The target is the Type I restriction modification DNA specificity domain-containing protein from Campylobacter.

Target sequence: MCKIDLDSEFLSSFNKTLKEYALSNPIFKLSIGKRVLNNELLENGQIPVYSANVLEVFGFVNKEILQDYDNDSVLWGIDGDWMVGFIPKNKKFYPTDHCGVLRVDDTKINAKYISFVLNEAGKKQGFSRKLRASIDRIKALRVKLPSLEFQDQIVDITDKIEKKINEYKIELDRLEKEKEKILQKYLFS

Starting binder sequence: VSAEAFYEGAGLLIRLFEEYPGNPERMKEKAEEYIARVKNPEVRIVAEEILKYFEEIIEGEEEESSQ

Predicted structure:
Amino acid sequence: MCKIDLDSEFLSSFNKTLKEYALSNPIFKLSIGKRVLNNELLENGQIPVYSANVLEVFGFVNKEILQDYDNDSVLWGIDGDWMVGFIPKNKKFYPTDHCGVLRVDDTKINAKYISFVLNEAGKKQGFSRKLRASIDRIKALRVKLPSLEFQDQIVDITDKIEKKINEYKIELDRLEKEKEKILQKYLFS
Amino acid sequence: VSAEAFYEGAGLLIRLFEEYPGNPERMKEKAEEYIARVKNPEVRIVAEEILKYFEEIIEGEEEESSQ
């Protein structure tokens, strides 16, 4: 985007486009995965398994339970500390029965945007080790969403921020390596 | 930064847009308050980038008004 189009008029219009949805609305496709036994995990498997910790790979398998991967997928952990994850379309994965999957009609809802909103809603609801984020409880959540245009612009902002932070990380790593090289020179000279 | 820290920052951004419509100066002020109290340094990094974003909006409006 060559120009930031988020002036005061845009910022005030965001609230005017807000509509409330229950996550039981059919626009949201919710499911849970299937149990995998430890002896089913493969060290050299090709498909990553996600369980309650949706931010880390649990293991690998060579079997599938999802019908397709043409959509982005939002993951939530049903047990444990509240966590939300995101799997881009065209990447295979296997959710266990401790991992929920949310997909959307991407002509109406930005999947990355709904992942941020789901994370906020789950925190507000108090999902935790003491309150499971069951699919029925997820379906009962109510959220407010702006128009798709605003959803896309918010995600664009967050994508740019993520890219900038990654650039800082790369530069910091380079500077730390240069510092170590300088220290080595003085210590061994 | 961790995915958790990134999601915390995204949540902040969405809340600011909802709570302070059309008011980037209030959004900036509230981001500064959040940064001052946040304990997780990775969340602070994300929030500081959000603050810079609001500063850019405010600077653009000041330039337009002064023309």

Every structure described, and every gain, loss or lack of change in binding, is a computational estimate rather than a measurement.

The mutant Y7G/E8W/P21A is predicted to impair binding severely. In the binder's first helix, Tyr7 lies against the target's Val84, Ser115, Phe116 and Asn119 and hydrogen bonds to Ser115, whereas glycine offers only a backbone hydrogen bond to Asn119. Trp8 trades a salt bridge with target Lys123 for packing, and Ala21 keeps the loop's contact with target Asn15. Lost packing and glycine's poor helix propensity may both contribute.

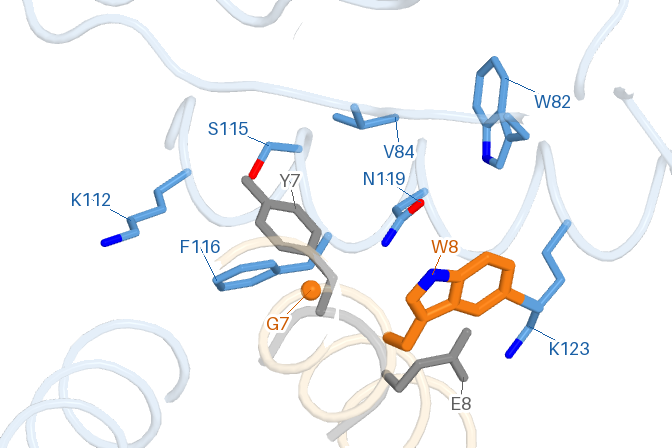
Y7G and E8W near target Val84, Ser115, Phe116, Asn119 and Lys123, with old side chains gray, new ones orange and target residues blue. Only one of the repeated predictions is pictured each time, with dashes for its possible hydrogen bonds; only those that persist from model to model count as bonds in the text.

With L13F/I14T/E18L, all in the first helix, predicted affinity decreases sharply. Phe13 extends its predecessor's contact with target Ile157 to Ile154 and Thr158. Thr14 still meets the target's Tyr113 and Phe116, but is smaller and more polar than isoleucine, and Leu18 loses the hydrogen bond to target Asn15. The wider contact at position 13 evidently does not compensate, though no single cause can be isolated.

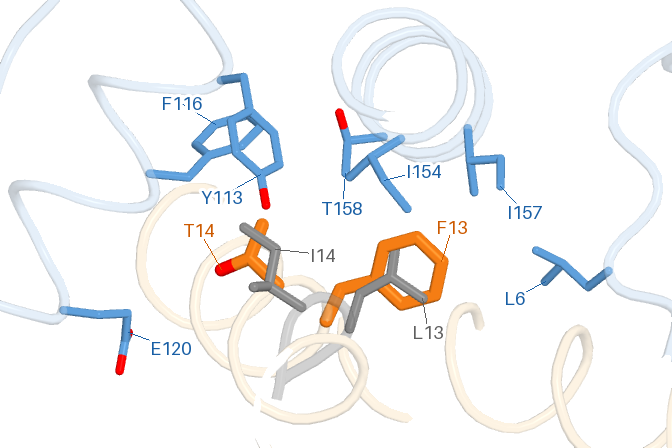
I14T and L13F beside target Tyr113, Phe116, Ile154, Ile157 and Thr158.

E8R/I45V/E49Y is predicted to be tolerated, so the starting design remains the current lead. Arg8 replaces the salt bridge to target Lys123 with a like-charge approach, but is no longer near the acidic Glu120. In the third helix, Val45 keeps the contact with target Ile165, while Tyr49 gives up the target's Tyr168 and rests on Ile161, Lys164 and Ile165. These changes may be individually small or may offset one another.

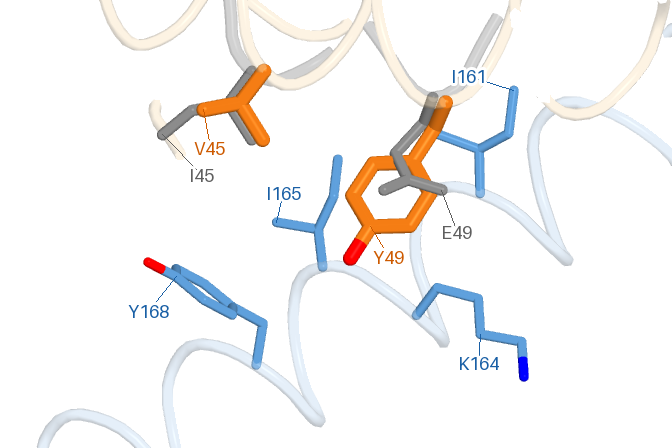
E49Y and I45V against target Ile161, Lys164, Ile165 and Tyr168.

F17W/E49R/E56R is expected to be a far weaker binder, and no reliable complex is modelled. In the current lead, Phe17 sits among the target's Leu11, Phe14 and Ile154, where tryptophan may be too bulky. Arg49 would bring a positive charge near target Lys164, while the binder's Glu56 has no stable contact to lose.

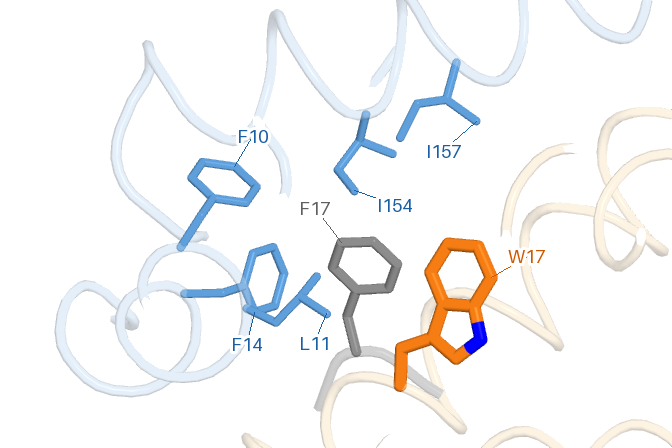
F17W, overlaid on the earlier design's pose, among target Phe10, Leu11, Phe14, Ile154 and Ile157.

G60I leaves predicted affinity essentially unchanged and is not kept. Neither glycine nor isoleucine at this third-helix position touches the target consistently, so the added hydrophobic group appears to have nothing to bury against.

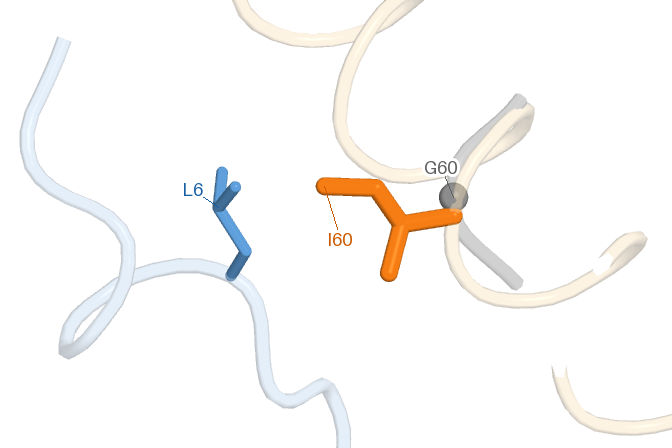
G60I shown with target Leu6.

E42Q/Y53V/I57F is predicted to improve binding and becomes the current lead. In the third helix, Ile57 only grazes target Leu6, whereas Phe57 packs against both Leu6 and Leu11. Position 53 moves from the target's Leu6 and Ile157 to Ile4 and Leu6, and Gln42 stays out of the interface. The binder's Leu13, Phe17 and Phe54 also gain contacts with target Ile154, Phe10 and Leu6, respectively. Together, the mutations seem to fit this hydrophobic patch more closely.

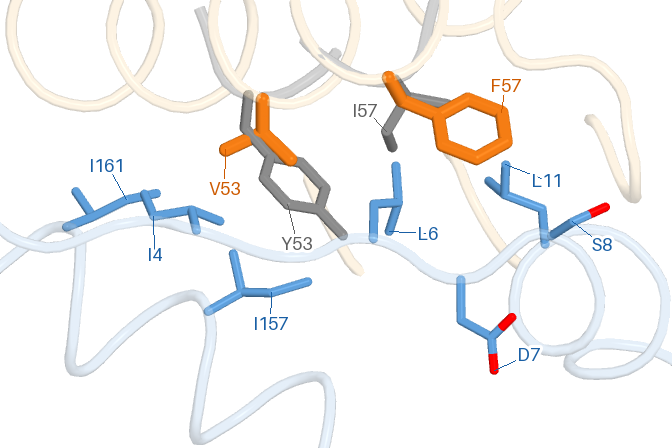
I57F and Y53V near target Ile4, Leu6, Leu11, Ile157 and Ile161.

P21K underperforms the current lead in silico. Lysine still touches target Asn15, but two nearby hydrogen bonds disappear: binder Glu18 to Asn15, and binder Gly22 to target Leu11 through their backbones. Proline's rigidity probably holds this loop in a shape that supports them.

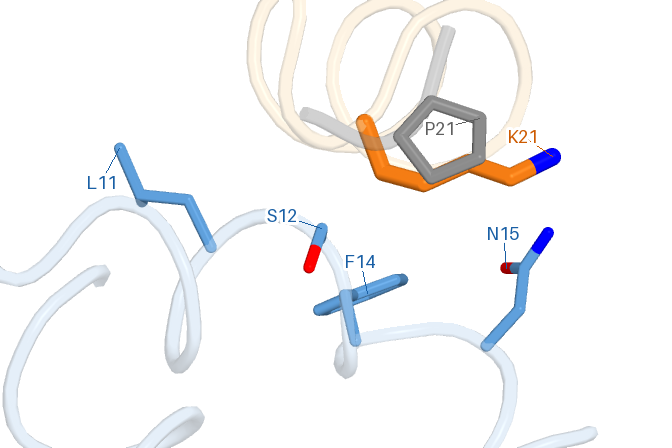
P21K beside target Leu11, Ser12, Phe14 and Asn15.

V53A is predicted to be highly damaging. Alanine loses valine's contacts with the target's Ile4 and Leu6 and merely brushes Ile157 and Ile161. Although binder Ile50 gains target Ile161, the binder's Leu13, Phe17 and Ile45 each lose a contact. A methyl group seems too small to fill this site, and the effect spreads across both helices.

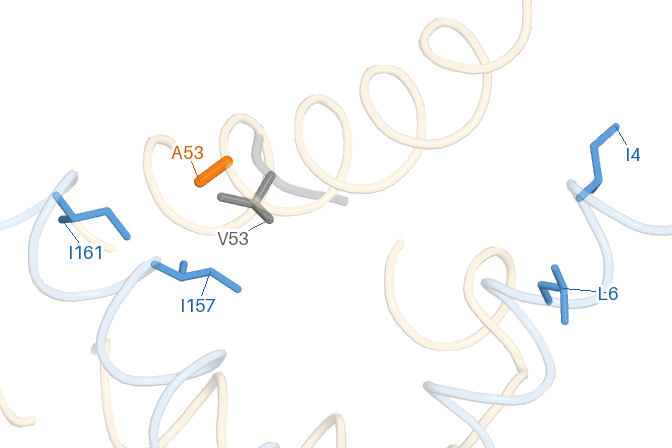
V53A among target Ile4, Leu6, Ile157 and Ile161.

Predicted affinity falls steeply for F6W/L13Q/E18A, which has no dependable bound structure. Tryptophan enlarges the binder residue lying against target Glu162, and glutamine puts a polar amide where Leu13 meets the target's Ile154 and Ile157. Glu18 bonds to target Asn15 through a backbone group, so the cost of alanine there is less clear. Crowding and polar burial are both plausible explanations.

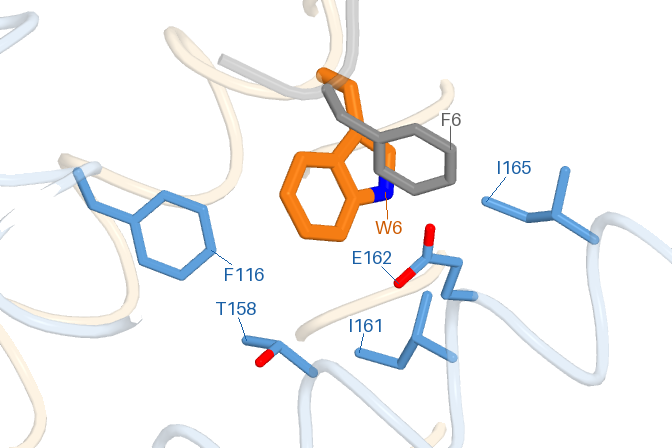
F6W near target Phe116, Thr158, Ile161, Glu162 and Ile165.

E49A is expected to be a weaker binder. In the current lead, Glu49 packs along the target's Ile161, Ile165 and Tyr168, forms a salt bridge with Lys164 and hydrogen bonds to Tyr168. Alanine retains only Ile161. Since tyrosine was accommodated here in an earlier combination, reach across this target helix may matter as much as charge.

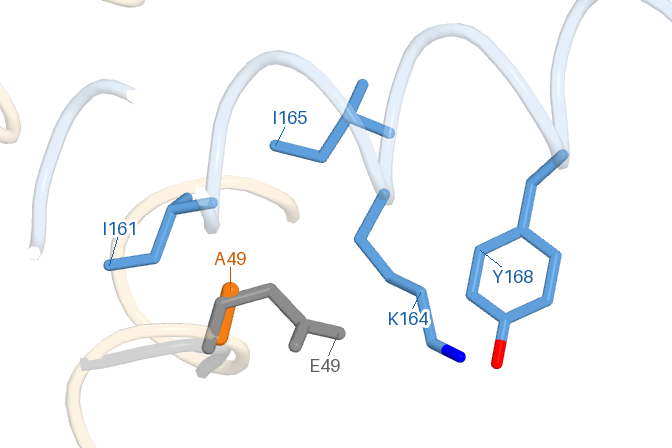
E49A facing target Ile161, Lys164, Ile165 and Tyr168.

M27S is predicted to impair binding drastically, leaving the binder's placement uncertain. Met27 reaches from the second helix to target Leu11. A short, polar serine would probably lose that contact and might also loosen the binder's own core.

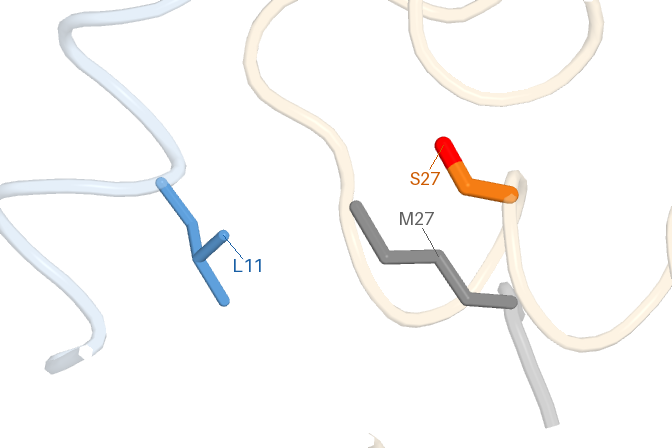
M27S shown with target Leu11.

F6E/A10D/R15E underperforms by a wide margin in silico and yields no trustworthy complex. All three mutations add acids to the first helix. Glu6 would face target Glu162, Asp10 would press a charge against target Phe116, and Glu15 would turn a salt bridge with target Glu120 into repulsion. Any of these could account for the loss.

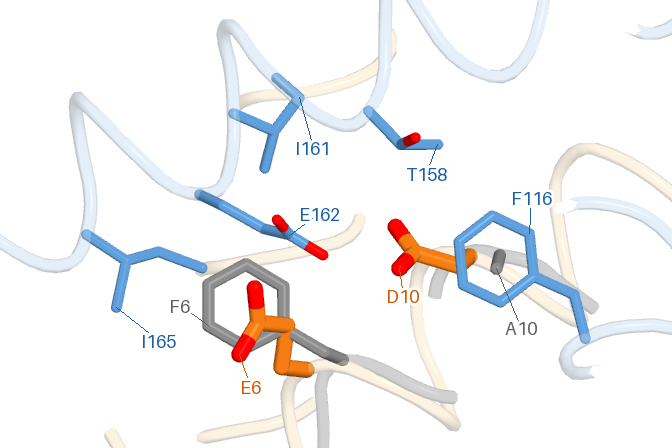
F6E and A10D near target Phe116, Thr158, Ile161, Glu162 and Ile165.

For F6M/F54K/E59R, predicted affinity decreases greatly, and the model cannot settle on a binding mode. Methionine keeps position 6 hydrophobic beside target Glu162, and the binder's Glu59 has no lasting target contact. Lys54, however, places a charge where phenylalanine packs against target Leu6, making it the likeliest cause on chemical grounds.

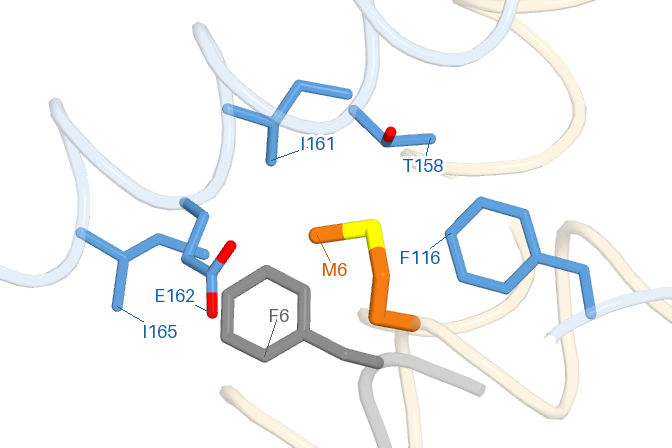
F6M near target Phe116, Thr158, Ile161, Glu162 and Ile165.

F6M alone is predicted to be advantageous and becomes the current lead, which suggests that the preceding loss came from F54K, E59R or both. Met6 keeps the contact with target Glu162 and adds Thr158, perhaps because a flexible chain follows this helical surface better than a rigid ring. Binder Val1 gains a backbone hydrogen bond to target Asn166, and binder Glu18 now touches target Leu18. The binder's Glu49 loses its interactions with target Tyr168, so these appear dispensable.

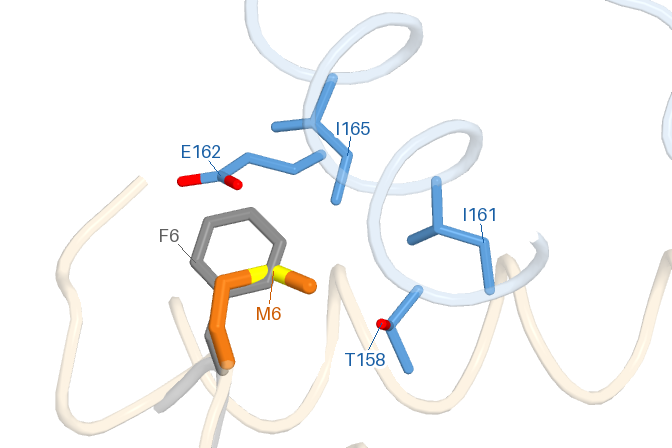
F6M against target Thr158, Ile161, Glu162 and Ile165.

F17L is predicted to be neutral and is not adopted. Leucine loses target Leu11 but still reaches Phe10, Phe14 and Ile154. This pocket apparently accepts an aliphatic side chain about as well as an aromatic one.

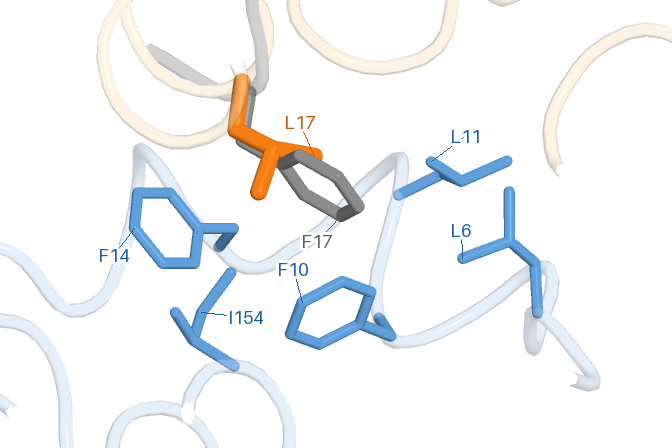
F17L among target Leu6, Phe10, Leu11, Phe14 and Ile154.

E4A/Y7N/F17L performs on a par with the current lead in silico, and the lead is retained. Leu17 behaves as before, and Ala4 lightly touches target Leu55, where glutamate has no steady contact. Asn7 exchanges tyrosine's broad packing and its bond to target Ser115 for a hydrogen bond to the backbone of target Val84. That bond may compensate, and the result cautions against blaming the Y7G mutant's loss on the missing ring alone.

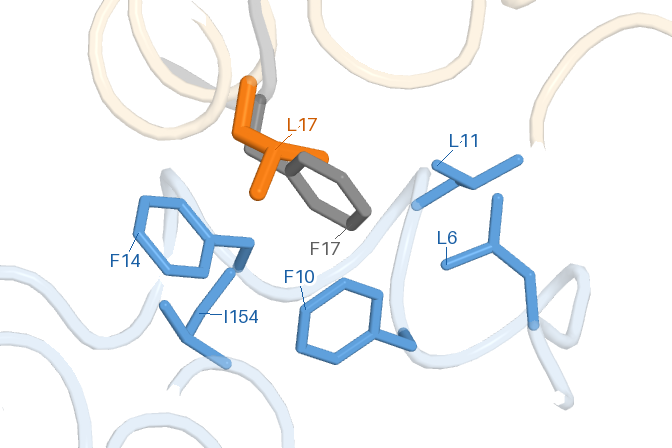
F17L beside target Leu6, Phe10, Leu11, Phe14 and Ile154.

I14D/P24L/K52Q is predicted to be severely damaging, with no convincing docked arrangement. Aspartate would bury a charge where Ile14 meets the target's Tyr113, Phe116 and Ile154. Leu24 replaces a second-helix proline that rests on target Leu11, while Lys52 has only a marginal contact with target Tyr168 to lose. The buried acid is the most plausible cause, though it is not tested alone.

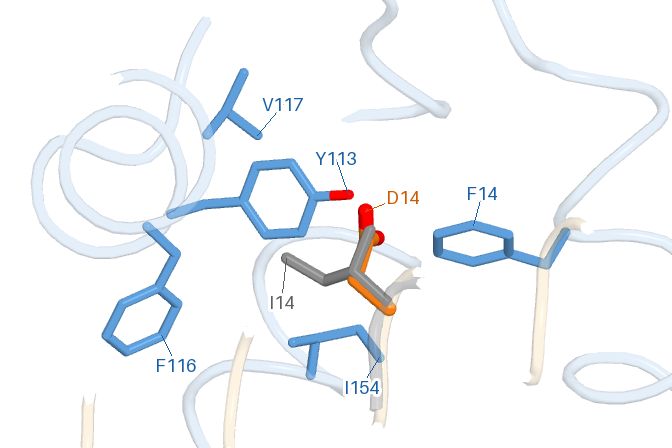
I14D, overlaid on the earlier design's pose, among target Phe14, Tyr113, Phe116, Val117 and Ile154.

The best design overall carries F6M/E42Q/Y53V/I57F. It is expected to be a stronger binder than the starting design, and its interface is modelled with confidence.

Final binder sequence: VSAEAMYEGAGLLIRLFEEYPGNPERMKEKAEEYIARVKNPQVRIVAEEILKVFEEFIEGEEEESSQ

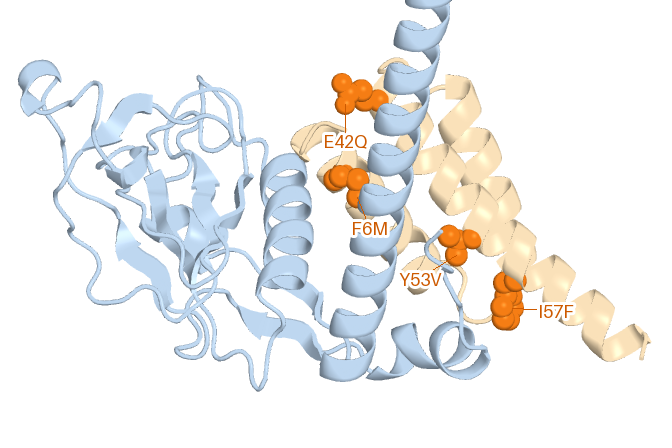
The whole final complex, with the target pale blue, the binder pale orange and the side chains that differ from the start as orange spheres.

The predictions favor a binder that covers this target's hydrophobic surface with well-sized nonpolar side chains. On the first helix, that means methionine at position 6 against target Thr158 and Glu162, and alanine at 10 against Phe116. Leu13, Ile14 and either phenylalanine or leucine at 17 cover the target's Phe10, Phe14, Tyr113, Ile154 and Ile157. The target's Ile4, Leu6 and Leu11 are best served by the binder's Met27, Val53, Phe54 and Phe57, with single mutations giving the clearest support for Met27 and Val53.

Around this core, the predictions favor proline at binder position 21, a long side chain at 49 reaching target Ile161, Lys164 and Ile165, and a hydrogen-bonding tyrosine or asparagine at 7. Binder Arg15 pairs with target Glu120, while positions 4, 8, 45 and 60 appear more permissive. They argue against shrinking positions 27, 49 or 53 to serine or alanine. Less conclusively, because these mutations come in combinations, they also disfavor tryptophan at 6 or 17, glycine at 7, and charged or polar groups at 6, 10, 13, 14 or 54.